# A nanobody against an Erwinia tracheiphila CBM-cenC protein

The nanobody covered a face of β-strands and the neighbouring loops on the CBM-cenC domain-containing protein of Erwinia tracheiphila. The strands presented a hydrophobic patch bordered by polar and charged side chains. All structures and outcomes here were computed rather than measured, with binding predicted from a model's scoring of the interface.

Target sequence: MEEKIMTKNLVTNGDFENGLTGWGYSGEPPVVLKEDGISFIRIPAGTFLTQDISPLTIGGKYTFSIKAKASGGFDPNGVMSTRSYNDSTNHEIEPITGEFNVFSSIHSAKVDIKTQIFMLNQGVDQIDGVYLDITNIQFYEN

Starting nanobody: QVQLVESGGGLVQVGGSLRLSCVVSGSDGDLEYIGWYRQAPGKRREMVADIIIGPSIRYAGSVKGRFTISRDNAKKTSYLQMNNVKPEDTGVYYCRLIGESNYWGQGTQVTVSS

Predicted complex (target, then binder):
């Protein structure tokens, strides 16, 4: 039986149990909400959320994973991104209204400095609220 | 105070080229996001191309291979080079800056004629 080695999640406060601690954002502070025992951040249109993470191992493969849903009147387009100097991975997402789903991407690190994770609500319409709700944010080496 | 001013729009023939400019004033430091969006009559405003710091460039599928976004940080200006334009490219083109806040320009009209 193969022993599984648990890898460390490099994201802090990815479940928003400590409010916005550790998170950068554009614009006004996004709100943290709790529904059915799940804490999540609600990102309005044109807002990004970001966190600096520890230096990566060159050649390492990492999983960036989130749970996200849409809320309000329209389903927003979103982007989840891993960014270093000239070394980025972008993944467009289309969350479903009212239902958290898992979205993930694989980043193969070419550099080991100044890595950020980045999540953007690309919505443009403000009618009826175009929100991207995110929780369970993880970034770990495979 | 941050302001975005688009220019370079106008009438262009199908298959032709046009270069749009977006001058950003009142912003300090590097910009985390600069993008171009367009709105055709009766349609929602949609992303055409953007640059995310670190530097990652994205294009809408309908313009990939025909349009090129760029940025000159010294001039605080973004450009959208539009080549081989199609009637479907007709619309108002807006630049968008996301930083301390979410900013839009007033737009510049592009009309593709046959």
């Amino acid at each position: 039986m193969e022993e599984k080695i648990m890898t460390k999640n490099l994201v802090t406060n990815g479940d928003f149990e400590n409010g916005l601690t550790g998170w950068g954002y554009s614009g006004e502070p996004p709100v943290v909400l709790k529904e059915d025992g799940i804490s999540f951040i609600r990102i309005p249109a044109g807002t990004f959320l970001t966190q600096d993470i520890s230096p990566l191992t060159i050649g390492g493969k990492y999983t960036f994973s989130i749970k996200a849903k849409a809320s309000g009147g329209f389903d927003p387009n979103g982007v989840m991104s891993t960014r270093s100097y000239n070394d980025s991975t972008n993944h467009e997402i289309e969350p479903i209204t009212g239902e958290f789903n898992v979205f993930s991407s694989i980043h193969s690190a070419k550099v080991d400095i100044k890595t950020q994770i980045f999540m953007l609500n690309q919505g443009v319409d403000q009618i009826d609220g175009v929100y991207l709700d995110i929780t369970n944010i993880q970034f770990y080496e495979n | 105070q941050v302001q975005l001013v688009e220019s370079g729009g106008g009438l262009v023939q199908v298959g032709g080229s046009l270069r749009l400019s977006c001058v950003v004033s009142g912003s300090d430091g590097d910009l985390e996001y600069i993008g171009w969006y367009r709105q055709a009559p009766g349609k929602r405003r949609e992303m055409v191309a953007d640059i995310i710091i670190g530097p990652s460039i994205r294009y809408a599928g309908s313009v990939k291979g025909r349009f090129t976004i760029s940025r000159d940080n010294a001039k605080k200006t973004s450009y959208l080079q539009m080549n081989n334009v199609k009637p479907e490219d007709t619309g108002v083109y807006y630049c968008r800056l996301i930083g301390e806040s979410n900013y839009w320009g007033q737009g510049t009209q592009v009309t593709v004629s046959s």

Residues are numbered sequentially along each chain, not by an antibody scheme. The target's hydrophobic patch comprised Phe48, Phe118 and Leu120, with Arg83, Asn90 and Glu92 along its border and a loop running from Gln122 to Gln126 beside it. In each round, a script chose mutations and applied them to the best design so far.

## CDR3 beside target Gly27

In round 1, S101G was predicted to stabilize the complex. Binder Ser101 had only grazed target Gly27, and the glycine did the same, so the contacts did not explain the gain. Glycine permits backbone angles that other residues disfavor, which may have suited CDR3. The mutation was carried forward.

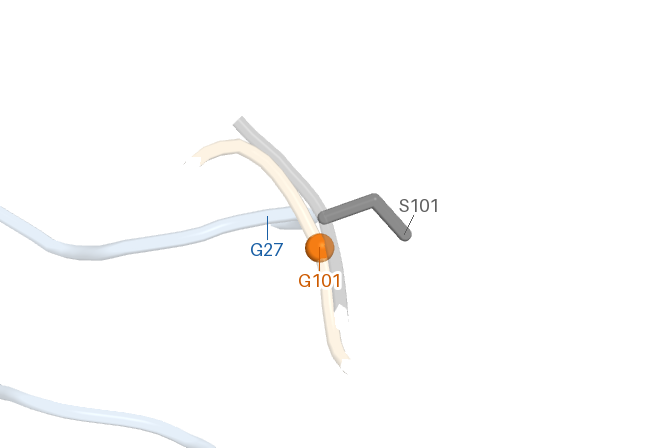
S101G beside target Gly27, with the old side chain in gray, the new residue in orange and the target in blue. Throughout, dashed lines are the polar contacts of just the one model drawn; some don't hold up in repeat predictions, and the text doesn't count them.

## The hydrophobic patch and target Gln122

Round 2 tried I53F in CDR2, and the modelled interface improved greatly. Binder Ile53 had rested against target Arg83, whereas the phenylalanine reached target Phe48, Ser81, Phe118 and Leu120. Its longer, flat side chain probably covered nonpolar surface that isoleucine could not reach, with two aromatic residues as partners. Phe53 joined Gly101 in the best design so far.

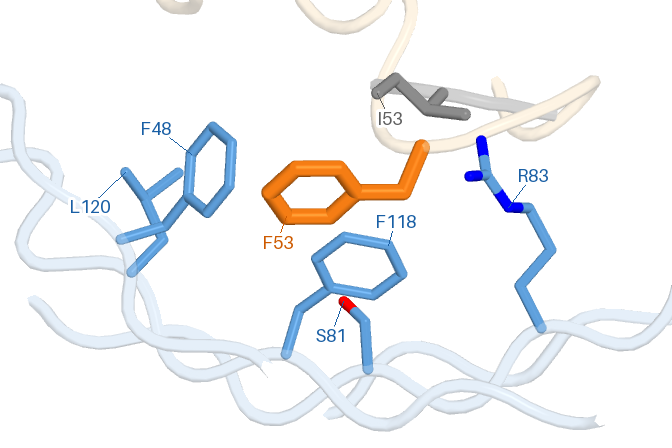
I53F with target Phe48, Ser81, Arg83, Phe118 and Leu120.

Y33V in CDR1, tested in round 3, was inferior by the score. Binder Tyr33 had lain against target Leu120 and hydrogen-bonded to target Gln122, but valine hardly reached either. Binder Tyr37 also lost a hydrogen bond to Gln122, and binder Phe53 lost contact with Leu120. Valine was probably too short for the site, and it had no polar group to offer. Tyr33 was retained.

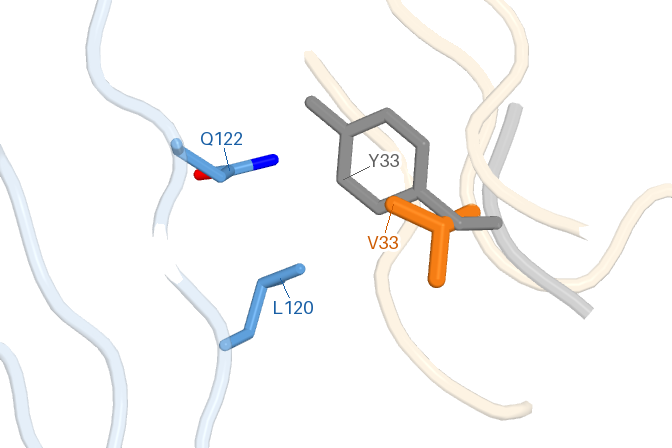
Y33V with target Leu120 and Gln122.

Round 4 combined Y33F with R96L and gave a large predicted loss. The model could not place this variant reliably, so its contacts were unknown. The mutations removed both the hydroxyl of binder Tyr33, a residue that had hydrogen-bonded to target Gln122, and the CDR3 arginine that had bonded to the backbone of target Gln122 and Gly123. Either loss could have mattered, and both mutations were discarded.

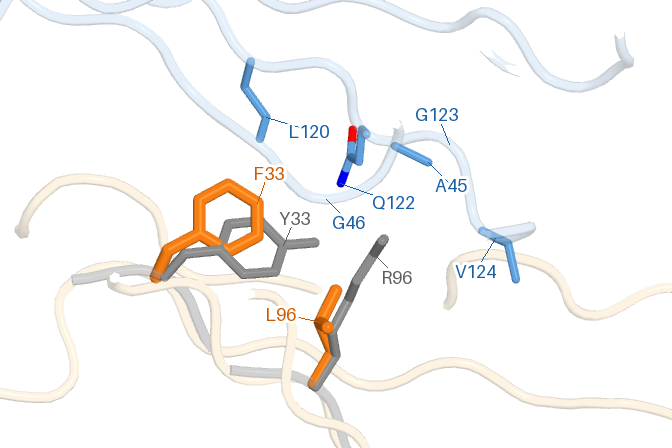
Y33F and R96L laid onto the earlier design's pose, near target Leu120, Gln122, Gly123 and Val124.

## The strands around target Gly46 and Arg83

S56A and I98P, paired in round 5, were predicted to destabilize the complex severely. No trustworthy binding geometry emerged. In the best design so far, binder Ser56 hydrogen-bonded to target Ser88 and Asn90, while binder Ile98 lay over target Gly46, Phe48 and Leu120. Alanine lacks the hydroxyl for those bonds, and proline may have distorted CDR3, but the effects could not be separated. Neither was kept.

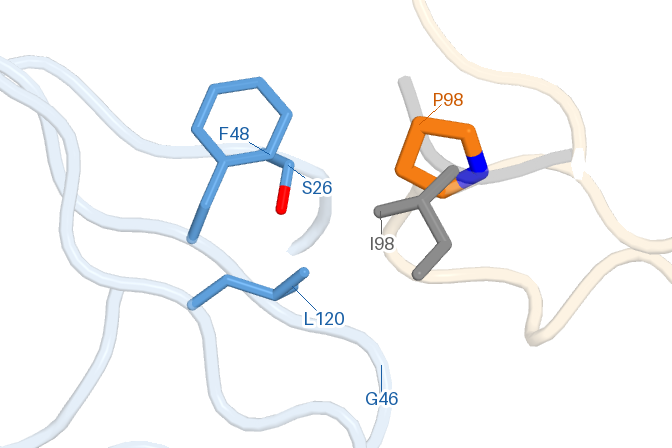
I98P superimposed on the earlier design's pose, with target Ser26, Gly46, Phe48 and Leu120.

With G54S and I98V in round 6, the design was far inferior by the score. Its position on the target was uncertain. Binder Gly54 had made only glancing contact with target Arg83, so a serine there may have upset the shape of CDR2 more than any direct interaction. Valine at binder position 98 offered one carbon fewer to the hydrophobic patch. Neither explanation was tested alone, and the pair was dropped.

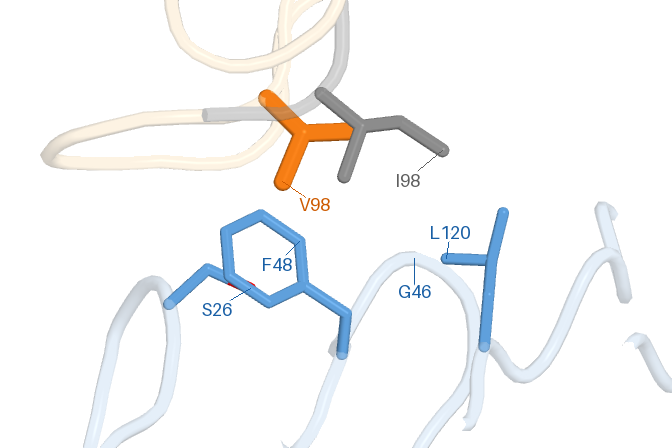
I98V with target Ser26, Gly46, Phe48 and Leu120.

Round 7 introduced E32V and Y33R in CDR1, for a large predicted loss. Binder Glu32 had formed a salt bridge with target Arg83, and Tyr33 had linked target Leu120 and Gln122. Removing an acid and adding a base could have made the loop repel Arg83, although the model gave no dependable arrangement in which to check this. The best design so far was unchanged.

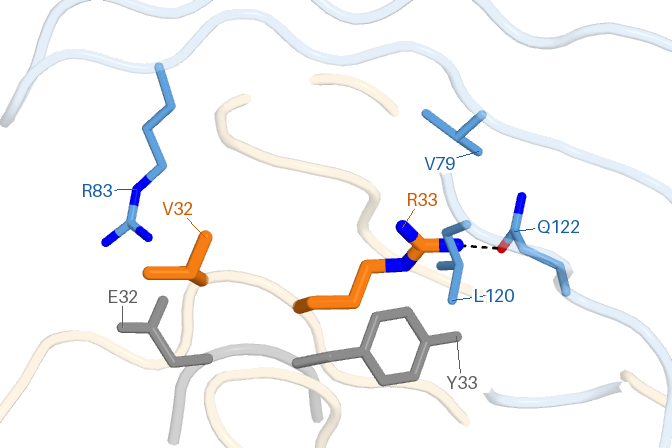
E32V and Y33R with target Val79, Arg83, Leu120 and Gln122.

## The polar border at target Asn90 and Glu92

In round 8, D50Y and S56Y together produced a predicted gain. Binder Asp50 had hydrogen-bonded to target Gln122; Tyr50 instead bonded to target Glu92 and lay against both residues. Binder Tyr56 exchanged the serine's hydrogen bonds to target Ser88 and Asn90 for packing against Asn90.

The neighbours adjusted too. Binder Ile52 moved from target Val79 to Phe48, and binder Phe53 traded target Leu120 for Arg83. Binder Arg58 settled against Glu92, while binder Tyr37 lost its bond to Gln122. The rings may have filled out this border, and removing a negative charge near Glu92 may have helped, but this round could credit neither mutation alone. Both were carried forward.

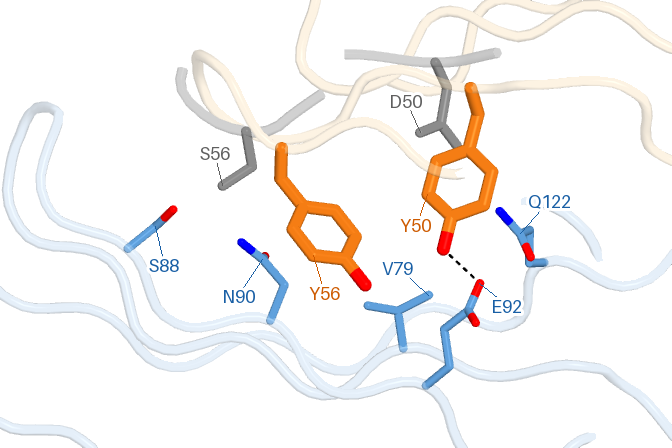
D50Y and S56Y with target Val79, Ser88, Asn90, Glu92 and Gln122.

## Between target Phe48 and Gln122

Round 9 tested I98Y, and the modelled interface deteriorated sharply. The tyrosine kept the isoleucine's contacts with target Gly46 and Leu120, but left Phe48 to touch and hydrogen-bond to Gln122. Binder Tyr33 lost both its bond and its packing with Gln122, and binder Ile52 came away from Phe48. The new ring appeared to compete with Tyr33 for one partner. Added contacts from binder Gly99 to target Ser26 and binder Asn102 to target Ala45 did not compensate, and Ile98 stayed.

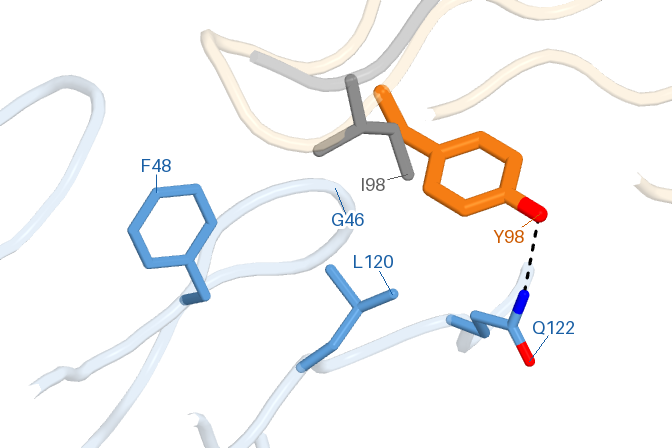
I98Y with target Gly46, Phe48, Leu120 and Gln122.

Y33Q, in round 10, was predicted to destabilize the complex strongly. By this stage binder Tyr33 touched target Phe48, Leu120 and Gln122 and hydrogen-bonded to the last of these. The glutamine variant could not be positioned with confidence and was rejected. Glutamine can form hydrogen bonds, so the result suggested that polarity without the broad ring was insufficient here.

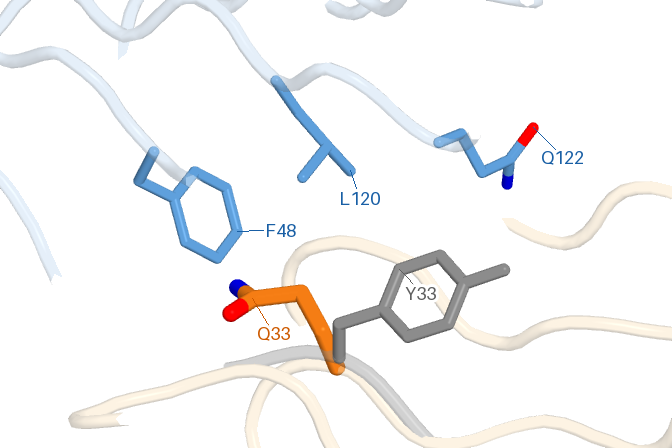
Y33Q overlaid on the earlier design's pose, with target Phe48, Leu120 and Gln122.

## Across the strand face

Round 11 paired Y50H with N102L, and the variant was far inferior by the score. Binder Tyr50 had engaged target Glu92 and Gln122, and binder Asn102 had rested on target Gly46. The shorter histidine might not have reached Glu92, or leucine might have fitted poorly beside Gly46. With no reliable model of the complex, the cause remained open. Neither mutation was adopted.

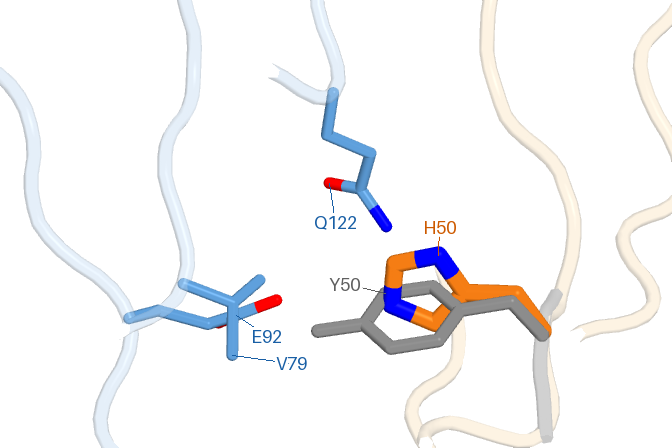
Y50H laid onto the earlier design's pose, with target Val79, Glu92 and Gln122.

The reversion F53I in round 12 brought a predicted loss. Binder Phe53 had contacted target Phe48, Ser81, Arg83 and Phe118, whereas isoleucine merely brushed Arg83. Binder Glu32 and Ile52 picked up contacts with Phe118, though Ile52 left Phe48, and binder Tyr37 gained a bond to the backbone of target Gln122. These adjustments apparently could not replace the ring, in agreement with round 2. Phe53 was kept.

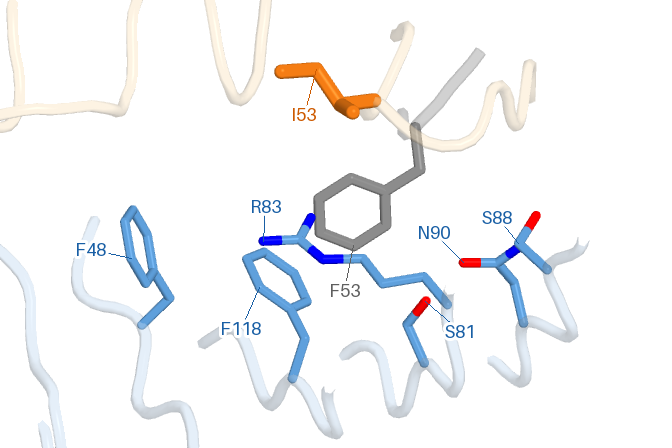
F53I with target Phe48, Ser81, Arg83, Ser88, Asn90 and Phe118.

With Y33I in round 13, the modelled interface deteriorated greatly. Isoleucine contacted target Phe48, Phe118 and Leu120, but had neither the tyrosine's packing nor its hydrogen bond at Gln122. Binder Ile52 and Phe53 both lost Phe48, while Ile52 gained target Val79 and binder Tyr56 gained target Glu92. Hydrophobic contact alone seemed inadequate at position 33, and the branched side chain may have disturbed CDR2 packing. The mutation was dropped.

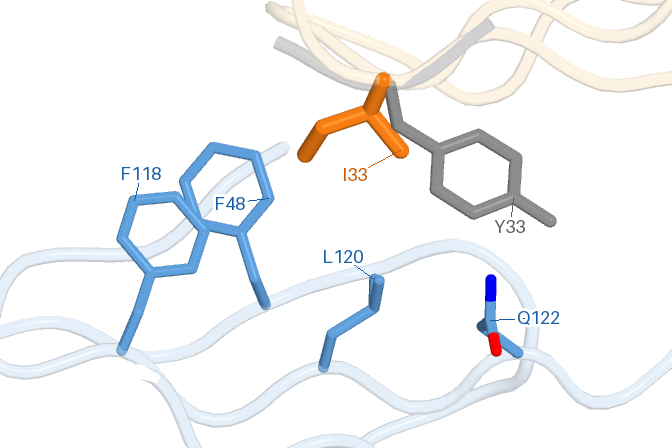
Y33I with target Phe48, Phe118, Leu120 and Gln122.

Round 14 restored two starting residues through Y50D and F53I, at a large predicted loss. The model found no convincing placement for the variant. It lacked both the ring that had covered target Phe48 and Phe118 and the tyrosine that had bonded to target Glu92. Because F53I alone had cost less, the comparison suggested that Tyr50 was preferable to aspartate, at least alongside Ile53. Both aromatic residues stayed.

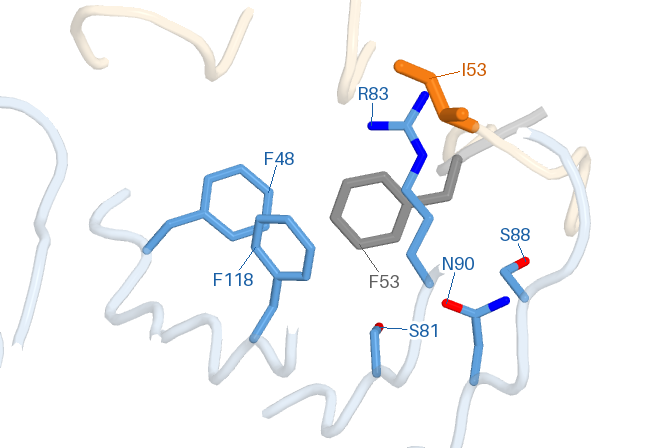
F53I superimposed on the earlier design's pose, with target residues including Phe48, Ser81, Arg83 and Phe118.

Y56L, the mutation in round 15, was inferior by the score. Leucine lay against target Asn90 just as tyrosine had, so the contacts offered no explanation. A flat ring with a polar tip may suit this polar border better than a branched hydrocarbon does. Binder Tyr56 remained in the best design so far.

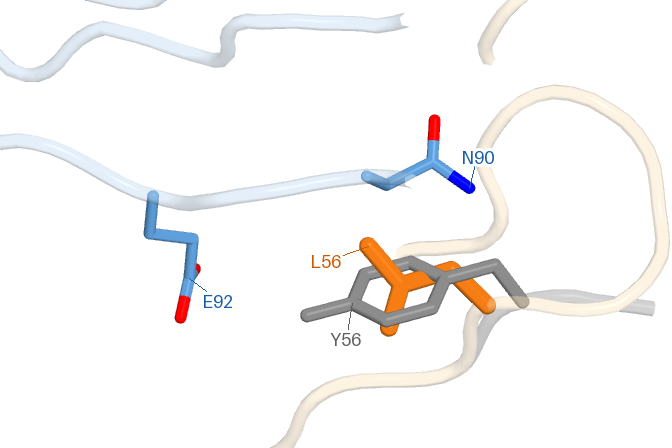
Y56L with target Asn90 and Glu92.

## The target's Gln122 loop and the adjoining patch

In round 16, Y50Q and R96L were predicted to destabilize the complex greatly. The variant's binding geometry was unresolved. Glutamine may not have reproduced the contacts of binder Tyr50 with target Glu92 and Gln122, and a leucine side chain cannot make the arginine's bonds to the backbone of target Gln122 and Gly123. R96L had also featured in the large loss of round 4, which cast suspicion on it without isolating it. The pair was discarded.

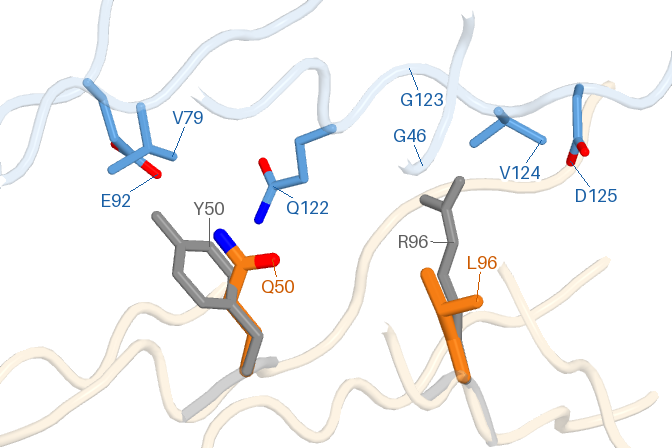
Y50Q and R96L overlaid on the earlier design's pose, near target Glu92, Gln122, Gly123 and Val124.

Round 17 tried Y33L, and the predicted loss was large. Of the tyrosine's partners on the target, leucine retained Phe48 but gave up Leu120 and Gln122. Binder Ile52 and Phe53 again lost contact with Phe48, as they had with Y33I. This suggested that Tyr33 helped to seat CDR2 as well as making its own contacts, and the tyrosine was retained.

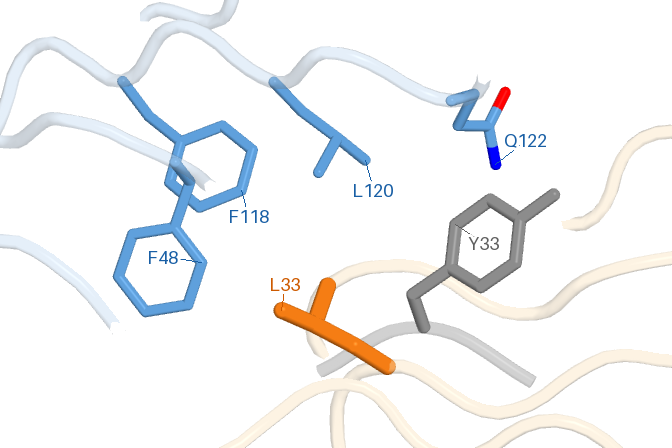
Y33L with target Phe48, Phe118, Leu120 and Gln122.

## The whole interface

The best design overall came from round 8 and carried D50Y, I53F, S56Y and S101G. It was far superior to the starting nanobody by the score, and its interface was predicted with confidence.

Final nanobody: QVQLVESGGGLVQVGGSLRLSCVVSGSDGDLEYIGWYRQAPGKRREMVAYIIFGPYIRYAGSVKGRFTISRDNAKKTSYLQMNNVKPEDTGVYYCRLIGEGNYWGQGTQVTVSS

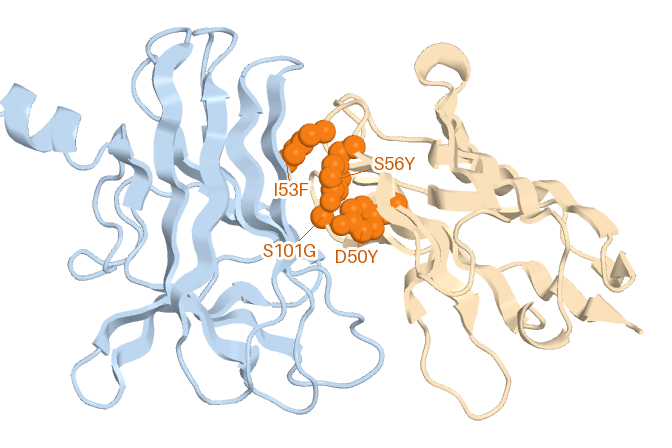
The final complex, with the target in pale blue, the binder in pale orange and the side chains that differ from the start as orange spheres.

The predictions favored a binder that covered the target's hydrophobic patch with aromatic rings while hydrogen-bonding to the Gln122 loop. Single mutations gave the clearest evidence. Binder position 53 did better with phenylalanine than isoleucine, reaching target Phe48 and Phe118. Position 33 favored tyrosine, which combined packing on the patch with a bond to Gln122. Position 98 preferred isoleucine to the bulkier tyrosine, position 56 preferred tyrosine to leucine, and position 101 preferred glycine to serine.

Paired mutations gave less direct support for binder Tyr50 against target Glu92, binder Arg96 against the loop backbone, and binder Glu32 opposite target Arg83. The salt bridge from binder Arg58 to Glu92, and the framework residues Tyr37, Arg45 and Trp104 around target Val124, were present in both the starting and final models but were never tested.

The predictions argued most consistently against aliphatic residues or glutamine at binder position 33. They also disfavored losing the ring at 53, crowding target Gln122 with a tyrosine at 98 and, less certainly, replacing the charged residues at 32 and 96 with hydrophobic ones.